The starting design was a 68-residue minibinder that laid two helices against a fungal Post-SET domain-containing protein.

Target sequence: MTSSAASNAAKPPPPPSAPTDPSVAKQTPQGAYPLSLNDLGDLVAYHAHPAGLSIRSLVSLPAGSTFAKITASTPATTKRWSTVQTSQNTHIELNSALLYMNHSCAPSLEIDVKSMEVKVARNRDLSKGDELSFFYPSTEWEFDNPFKCLCGSDNCLGEVKGAKFIPKDELKRWFVNEHILGLKSQE

Starting binder sequence: QNSFSDENYLTMQIELMEALAENLEEIIEEYKKQGLSDEEILERIKYIAEEQIGVTLEEFLEFVKEQQ

The predicted pose of the binder on its target:
Amino acid sequence: MTSSAASNAAKPPPPPSAPTDPSVAKQTPQGAYPLSLNDLGDLVAYHAHPAGLSIRSLVSLPAGSTFAKITASTPATTKRWSTVQTSQNTHIELNSALLYMNHSCAPSLEIDVKSMEVKVARNRDLSKGDELSFFYPSTEWEFDNPFKCLCGSDNCLGEVKGAKFIPKDELKRWFVNEHILGLKSQE
Amino acid sequence: QNSFSDENYLTMQIELMEALAENLEEIIEEYKKQGLSDEEILERIKYIAEEQIGVTLEEFLEFVKEQQ
Repeated sequence: MTSSAASNAAKPPPPPSAPTDPSVAKQTPQGAYPLSLNDLGDLVAYHAHPAGLSIRSLVSLPAGSTFAKITASTPATTKRWSTVQTSQNTHIELNSALLYMNHSCAPSLEIDVKSMEVKVARNRDLSKGDELSFFYPSTEWEFDNPFKCLCGSDNCLGEVKGAKFIPKDELKRWFVNEHILGLKSQE
Repeated sequence: QNSFSDENYLTMQIELMEALAENLEEIIEEYKKQGLSDEEILERIKYIAEEQIGVTLEEFLEFVKEQQ
């Protein structure tokens, strides 16, 4: 068992038991991720684990500083493993290496969808070689496929189902986006 | 627009395949330690290649052979 939050517990939902959804193939009609000027090649290196693909930092940055801007995104019509929720009812495709950020209950990064920025988490510096991760409930209200987080931290959720299933007072322990706070207020 | 998007996509796929290939032996050994069968291991690698990189398992395995 890997105890790193980025390697084992932070991965996207488990793979479907079969390639199941014809809409997945149709959701990328152009078939390409843009690697233009928004290529993160100087910031991230790809890595592979038994749990899947991830990215690691090529840089060291202070807590709270900007890591990258989200500039290659496109609207998504349905949510999928590659999408990020940006409001109560909207999602984007990231269209860059950022989509390989895994979940962590003690994340290295925060996605701020209001500013469209990825920032180093406020409570830790980023070191070169660190796994790049974010707290998925900070953007995601509800997952179709919940998963177990094995990071072992004091604040670990254990099971990650989306912000819907985290009590409002407990959710305050993490950075979350405004649409998540709005949805919590409507419960 | 199509040719520009296709070139960028292929570049990203190559980098992802390089990362997977570089770590492949360690990943397989870890799956074996977890008790996965050869068939289950192949399905895990197939999932990474097809769902996360966007290449077929056969394309990935050919890539690995070329890297020797």

The first helix ran from Met12 and Leu16, both against the target's Tyr46 and Tyr100, to Tyr31, which rested on the target's Pro50 and hydrogen-bonded to its backbone. The second helix gathered Ile48, Gln52 and Ile53 around the target's Leu53. All structures and binding outcomes here were computed, not measured.

The starting design served as the parent sequence until an improved candidate replaced it. Applied to this parent, N8D was predicted to be binding-neutral. The binder's loop residue Asn8 had only grazed the target's Tyr33 and Pro34, and aspartate found no stable partner. Although the binder adopted a different pose, there was apparently little to lose here.

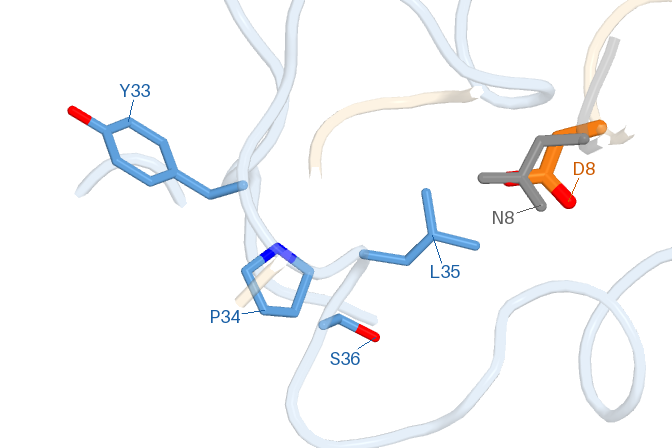
N8D is shown near the target's Tyr33 and Pro34, with the old side chain gray, the new one orange and target residues blue. In every panel, a dashed line is a polar contact in that particular model; some don't hold up in repeat predictions, and the text doesn't count them.

With L20V+E51I, the modeled interaction was severely undermined. Leu20 in the first helix had rested on the target's Ala48, while Glu51 in the second had brushed the target's Pro19, Val24 and Trp81. The candidate could not be placed reliably, and neither change could be blamed alone.

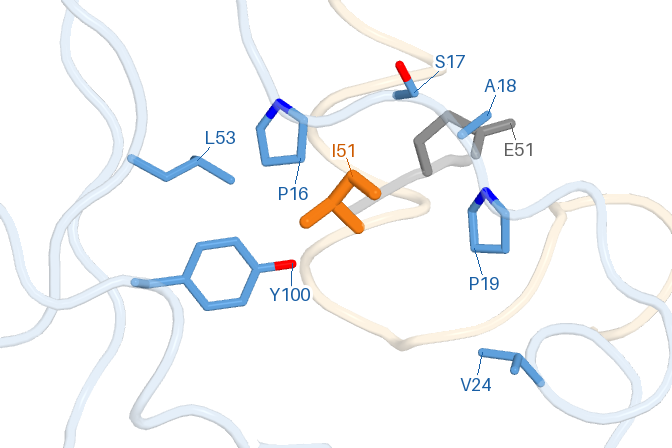
E51I is shown with the target's Pro19, Val24, Leu53 and Tyr100.

For predicted binding, I27A+E51Y was highly detrimental. The first helix's Ile27 had spanned the target's Ala48, His49 and Pro50, a reach alanine lacks. That may have mattered, but Glu51 became aromatic at the same time, and no dependable pose emerged.

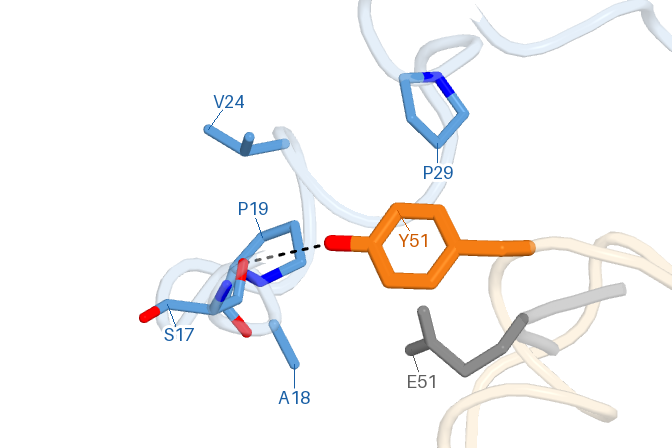
E51Y is shown with the target's Pro19, Val24 and Pro29.

Once Y9F+N23F was in the sequence, expected affinity was much lower. Both changes firmed up faint contacts: Phe9 in the binder's loop met the target's Tyr33, and Phe23 in the first helix met the target's His47 and Ala48. However, the binder shifted, parting Met12 from the target's Tyr100 and Leu20 from its Ala48. Those losses may have outweighed the new packing.

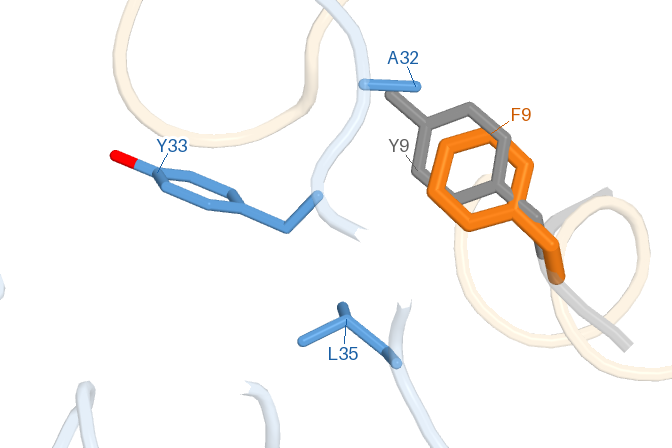
Y9F is shown near the target's Tyr33, with the old binder overlaid on the new pose.

When Y31R modified the binder, its predicted affinity fell steeply. Tyr31 had supplied both packing and a hydrogen bond at the target's Pro50, whereas the arginine candidate had no trustworthy placement. Aromatic rings stack well on proline, and a flexible, charged side chain was probably a poor substitute.

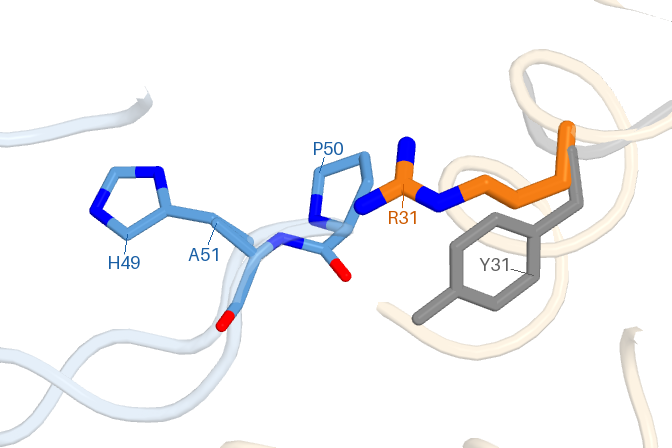
Y31R is shown near the target's His49, Pro50 and Ala51, overlaid on the parent's pose.

The modeled grip of the N23Q+Y31F candidate loosened. Gln23 settled against the target's Ala48, and Phe31 stayed on the target's Pro50 but lacked the hydroxyl for the hydrogen bond. As the binder moved, Phe4 reached the target's Pro29 and Tyr33, while Met12 left its Tyr100. The missing bond was a plausible cause, though not an isolated one.

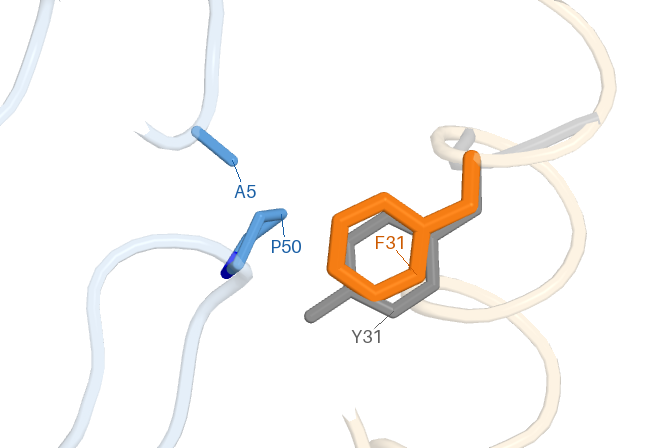
Y31F is shown near the target's Pro50, with the old binder overlaid on the new pose.

Applied to the parent sequence, M12V+E15N favored predicted binding, and both changes were carried forward. In the first helix, Met12 had touched the target's Tyr33, Tyr46 and Tyr100; in a shifted pose, Val12 touched its Leu35 and Tyr46. Asn15 kept glutamate's contact with that same Tyr46. Shorter side chains or the loss of a charge may have helped the helix settle, but the two contributions could not be separated.

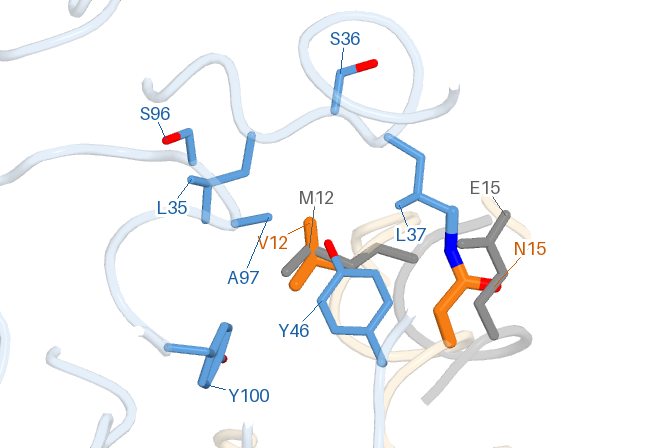
M12V+E15N is shown with the target's Leu35, Tyr46 and Tyr100.

Due to E51Q, the computed interaction was badly undermined. Glu51 had only skimmed the target's Pro19 and Trp81, yet its neutral counterpart left the binder without a credible pose. The contacts did not explain this. Since every candidate replacing Glu51 fared poorly, its negative charge may have mattered.

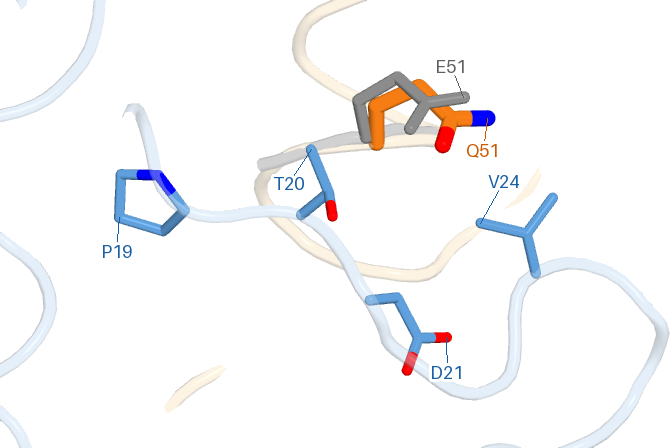
E51Q is shown near the target's Pro19, Asp21 and Val24, overlaid on the parent's pose.

As far as modeled binding went, Y31K was detrimental. In a different pose, Lys31 still hydrogen-bonded to the backbone of the target's Pro50 but no longer lay against the proline. Together with the arginine and phenylalanine candidates, this suggested that the site preferred a ring and a hydrogen-bond donor together.

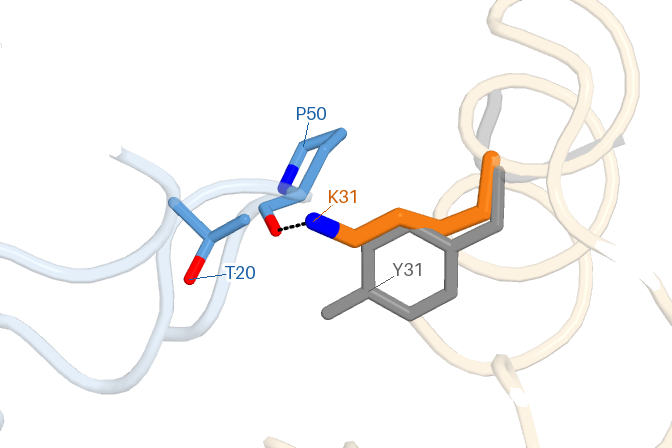
Y31K is shown near the target's Thr20 and Pro50, with the old binder overlaid on the new pose.

Once L10S was in place, predicted affinity was higher, and the change joined the parent sequence. Leu10, in the loop before the first helix, had leaned on the target's Leu35. Serine held no lasting contact, but the binder shifted and brought Thr11 and Val12 against the target's Asp39. Giving up one hydrophobic contact may have freed the start of the helix to sit better.

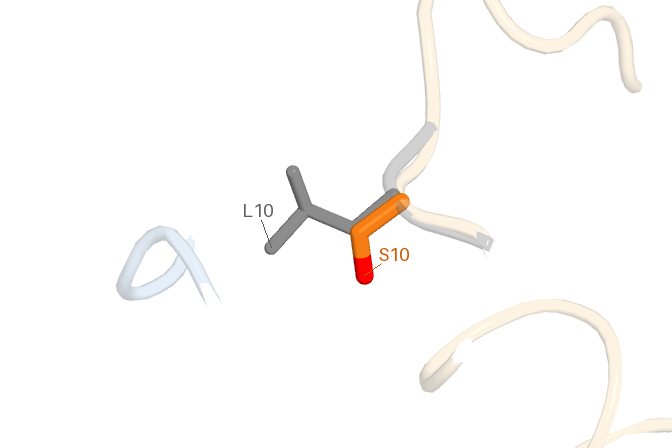
L10S is shown with the old binder overlaid on the new pose and no target residue close enough to draw.

With L16A, the binder's computed affinity rose, and the change was kept. Leu16 had contacted the target's Tyr46, Leu53 and Tyr100, and alanine retained the last two. In the adjusted pose, Gln52 regained a hydrogen bond to the backbone of the target's Leu53, Ile48 moved from that residue to the target's Gly52, and Val12 left the target's Tyr46. A methyl group perhaps fitted more easily among these bulky residues.

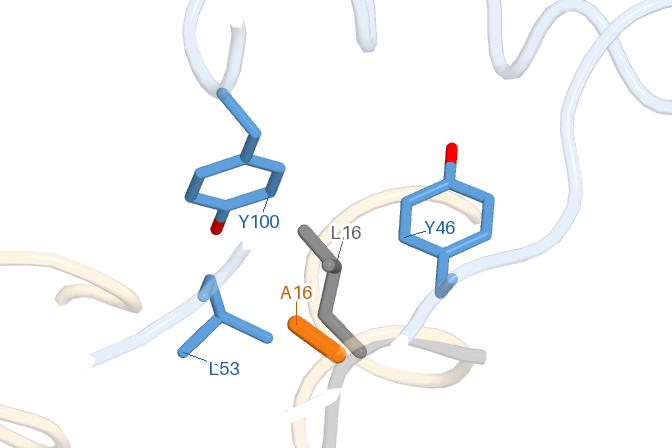
L16A is shown with the target's Tyr46, Leu53 and Tyr100.

The predicted grip of the E26R candidate neither tightened nor loosened. Glu26 in the first helix had no regular partner, whereas arginine hydrogen-bonded to the backbone of the target's Ala48, and a shift brought Val12 to the target's Asn38. The cost of ordering a long side chain may have canceled the gain, and the parent sequence stayed as it was.

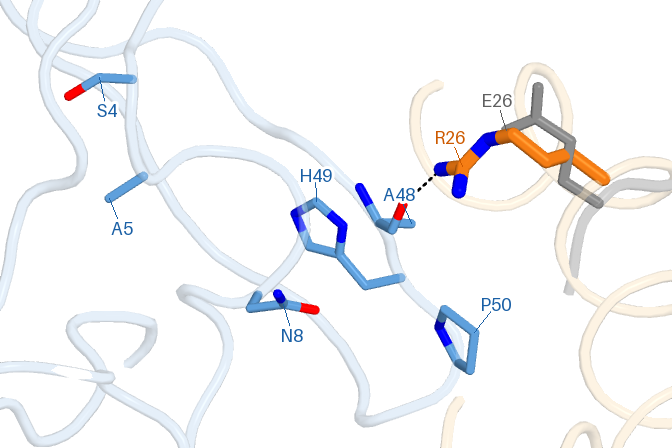
E26R is shown with the target's Ala48, His49 and Pro50.

Applied to the parent sequence, L20P strongly disfavored modeled binding. Leu20 had covered the target's Ala48, and the proline candidate could not be positioned with confidence. Proline lacks the backbone hydrogen-bond donor a helix needs, so it probably distorted the first helix besides removing leucine's packing.

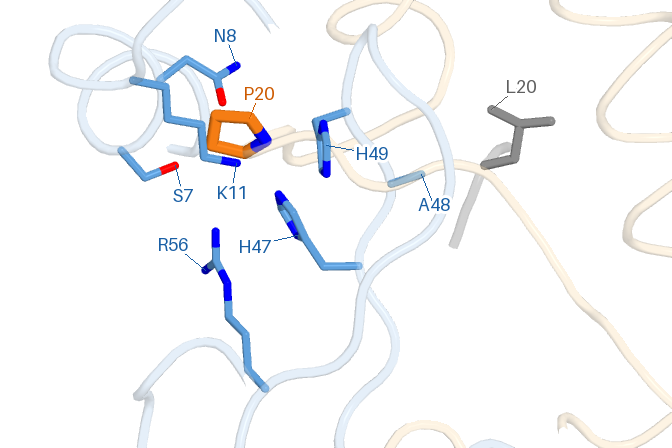
L20P is shown near the target's His47, Ala48 and His49, overlaid on the parent's pose.

E26K left the predicted interaction undisturbed and was not retained. Neither glutamate nor lysine engaged the target persistently. As with arginine, reversing the charge at this binder position seemed to matter little.

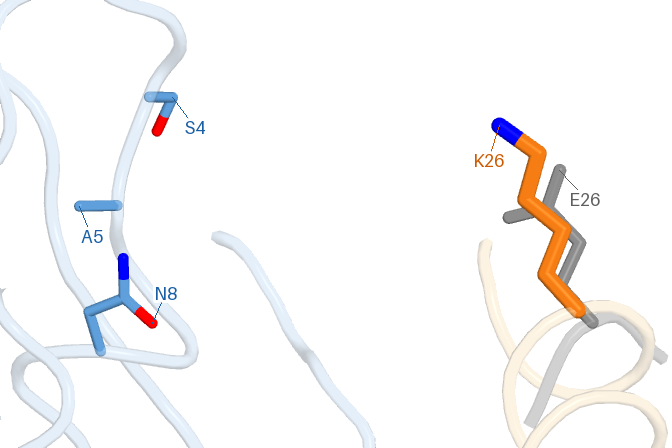
E26K is shown with the target's Ser4, Ala5 and Asn8.

For expected binding, Q52L was beneficial, and it entered the parent sequence. In the second helix, leucine gave up glutamine's hydrogen bonds to the target's Tyr33 and Leu53. It kept the packing on the target's Trp81 and the bond from its own backbone to the target's Tyr100, and added contact with the target's Gly52. The accompanying shift brought Ala16 onto the target's Tyr46 and Asn23 onto its Ala48. A nonpolar side chain seemingly suited this largely hydrophobic patch.

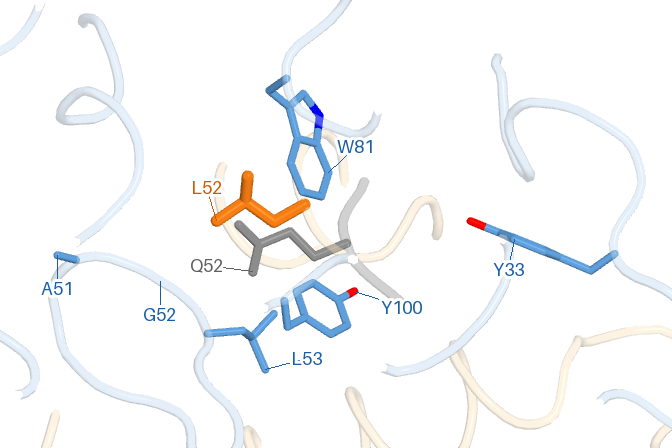
Q52L is shown with the target's Gly52, Leu53, Trp81 and Tyr100.

Once I27M+Y47D was introduced, predicted affinity was essentially unchanged, and neither change was kept. Met27 preserved isoleucine's contacts with the target's Ala48, His49 and Pro50, while Asp47 in the second helix lost tyrosine's contact with the target's Pro15. The binder's Ile48 and Leu52 shifted onto the target's Leu53, possibly offsetting that loss.

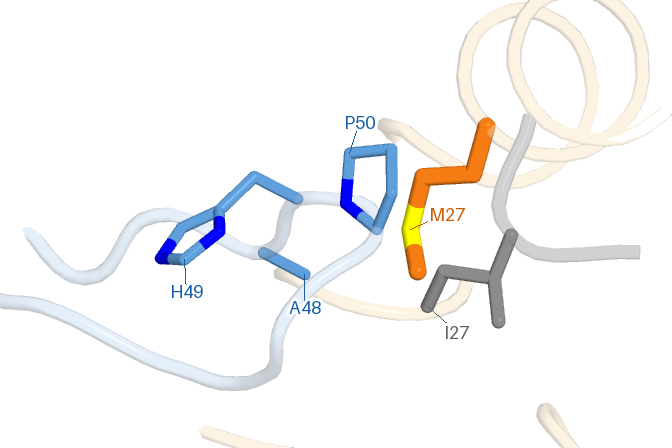
I27M is shown with the target's Ala48, His49 and Pro50.

The best design overall carried L10S+M12V+E15N+L16A+Q52L. It was predicted to bind far better than the starting design, with a confidently modeled interface.

Final binder sequence: QNSFSDENYSTVQINAMEALAENLEEIIEEYKKQGLSDEEILERIKYIAEELIGVTLEEFLEFVKEQQ

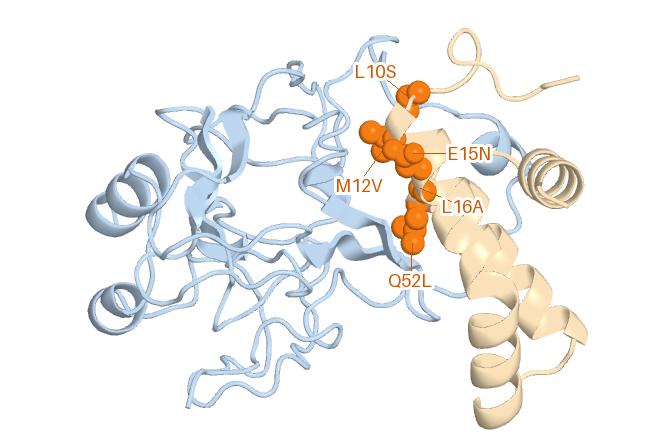
The final complex is shown with the target pale blue, the binder pale orange and the changed side chains as orange spheres.

Taken together, the predictions favored a first helix that followed the target from Tyr46 to Pro50, with compact side chains at its start and larger ones farther along. In the binder, that meant serine at 10 just before the helix, Val12 and Asn15 as a pair, and alanines at 16 and 19 against the target's Tyr46. Beyond these, they favored Leu20 on the target's Ala48, a sizable hydrophobic residue such as isoleucine or methionine at 27, and Tyr31 offering both ring and hydroxyl to the target's Pro50. On the second helix, they favored nonpolar residues at 48, 52 and 53 over the target's Gly52, Leu53 and Trp81, with glutamate retained at 51 despite its sparse contacts.

Binder positions 8, 26 and 47 tolerated the changes tried, with 47 tested only in a pair. The predictions argued against proline within the first helix, replacing Tyr31 or Glu51, and placing phenylalanines at 9 and 23 together. Added contacts alone were a poor guide to predicted binding, which appeared to depend more on how the two helices sat as a whole.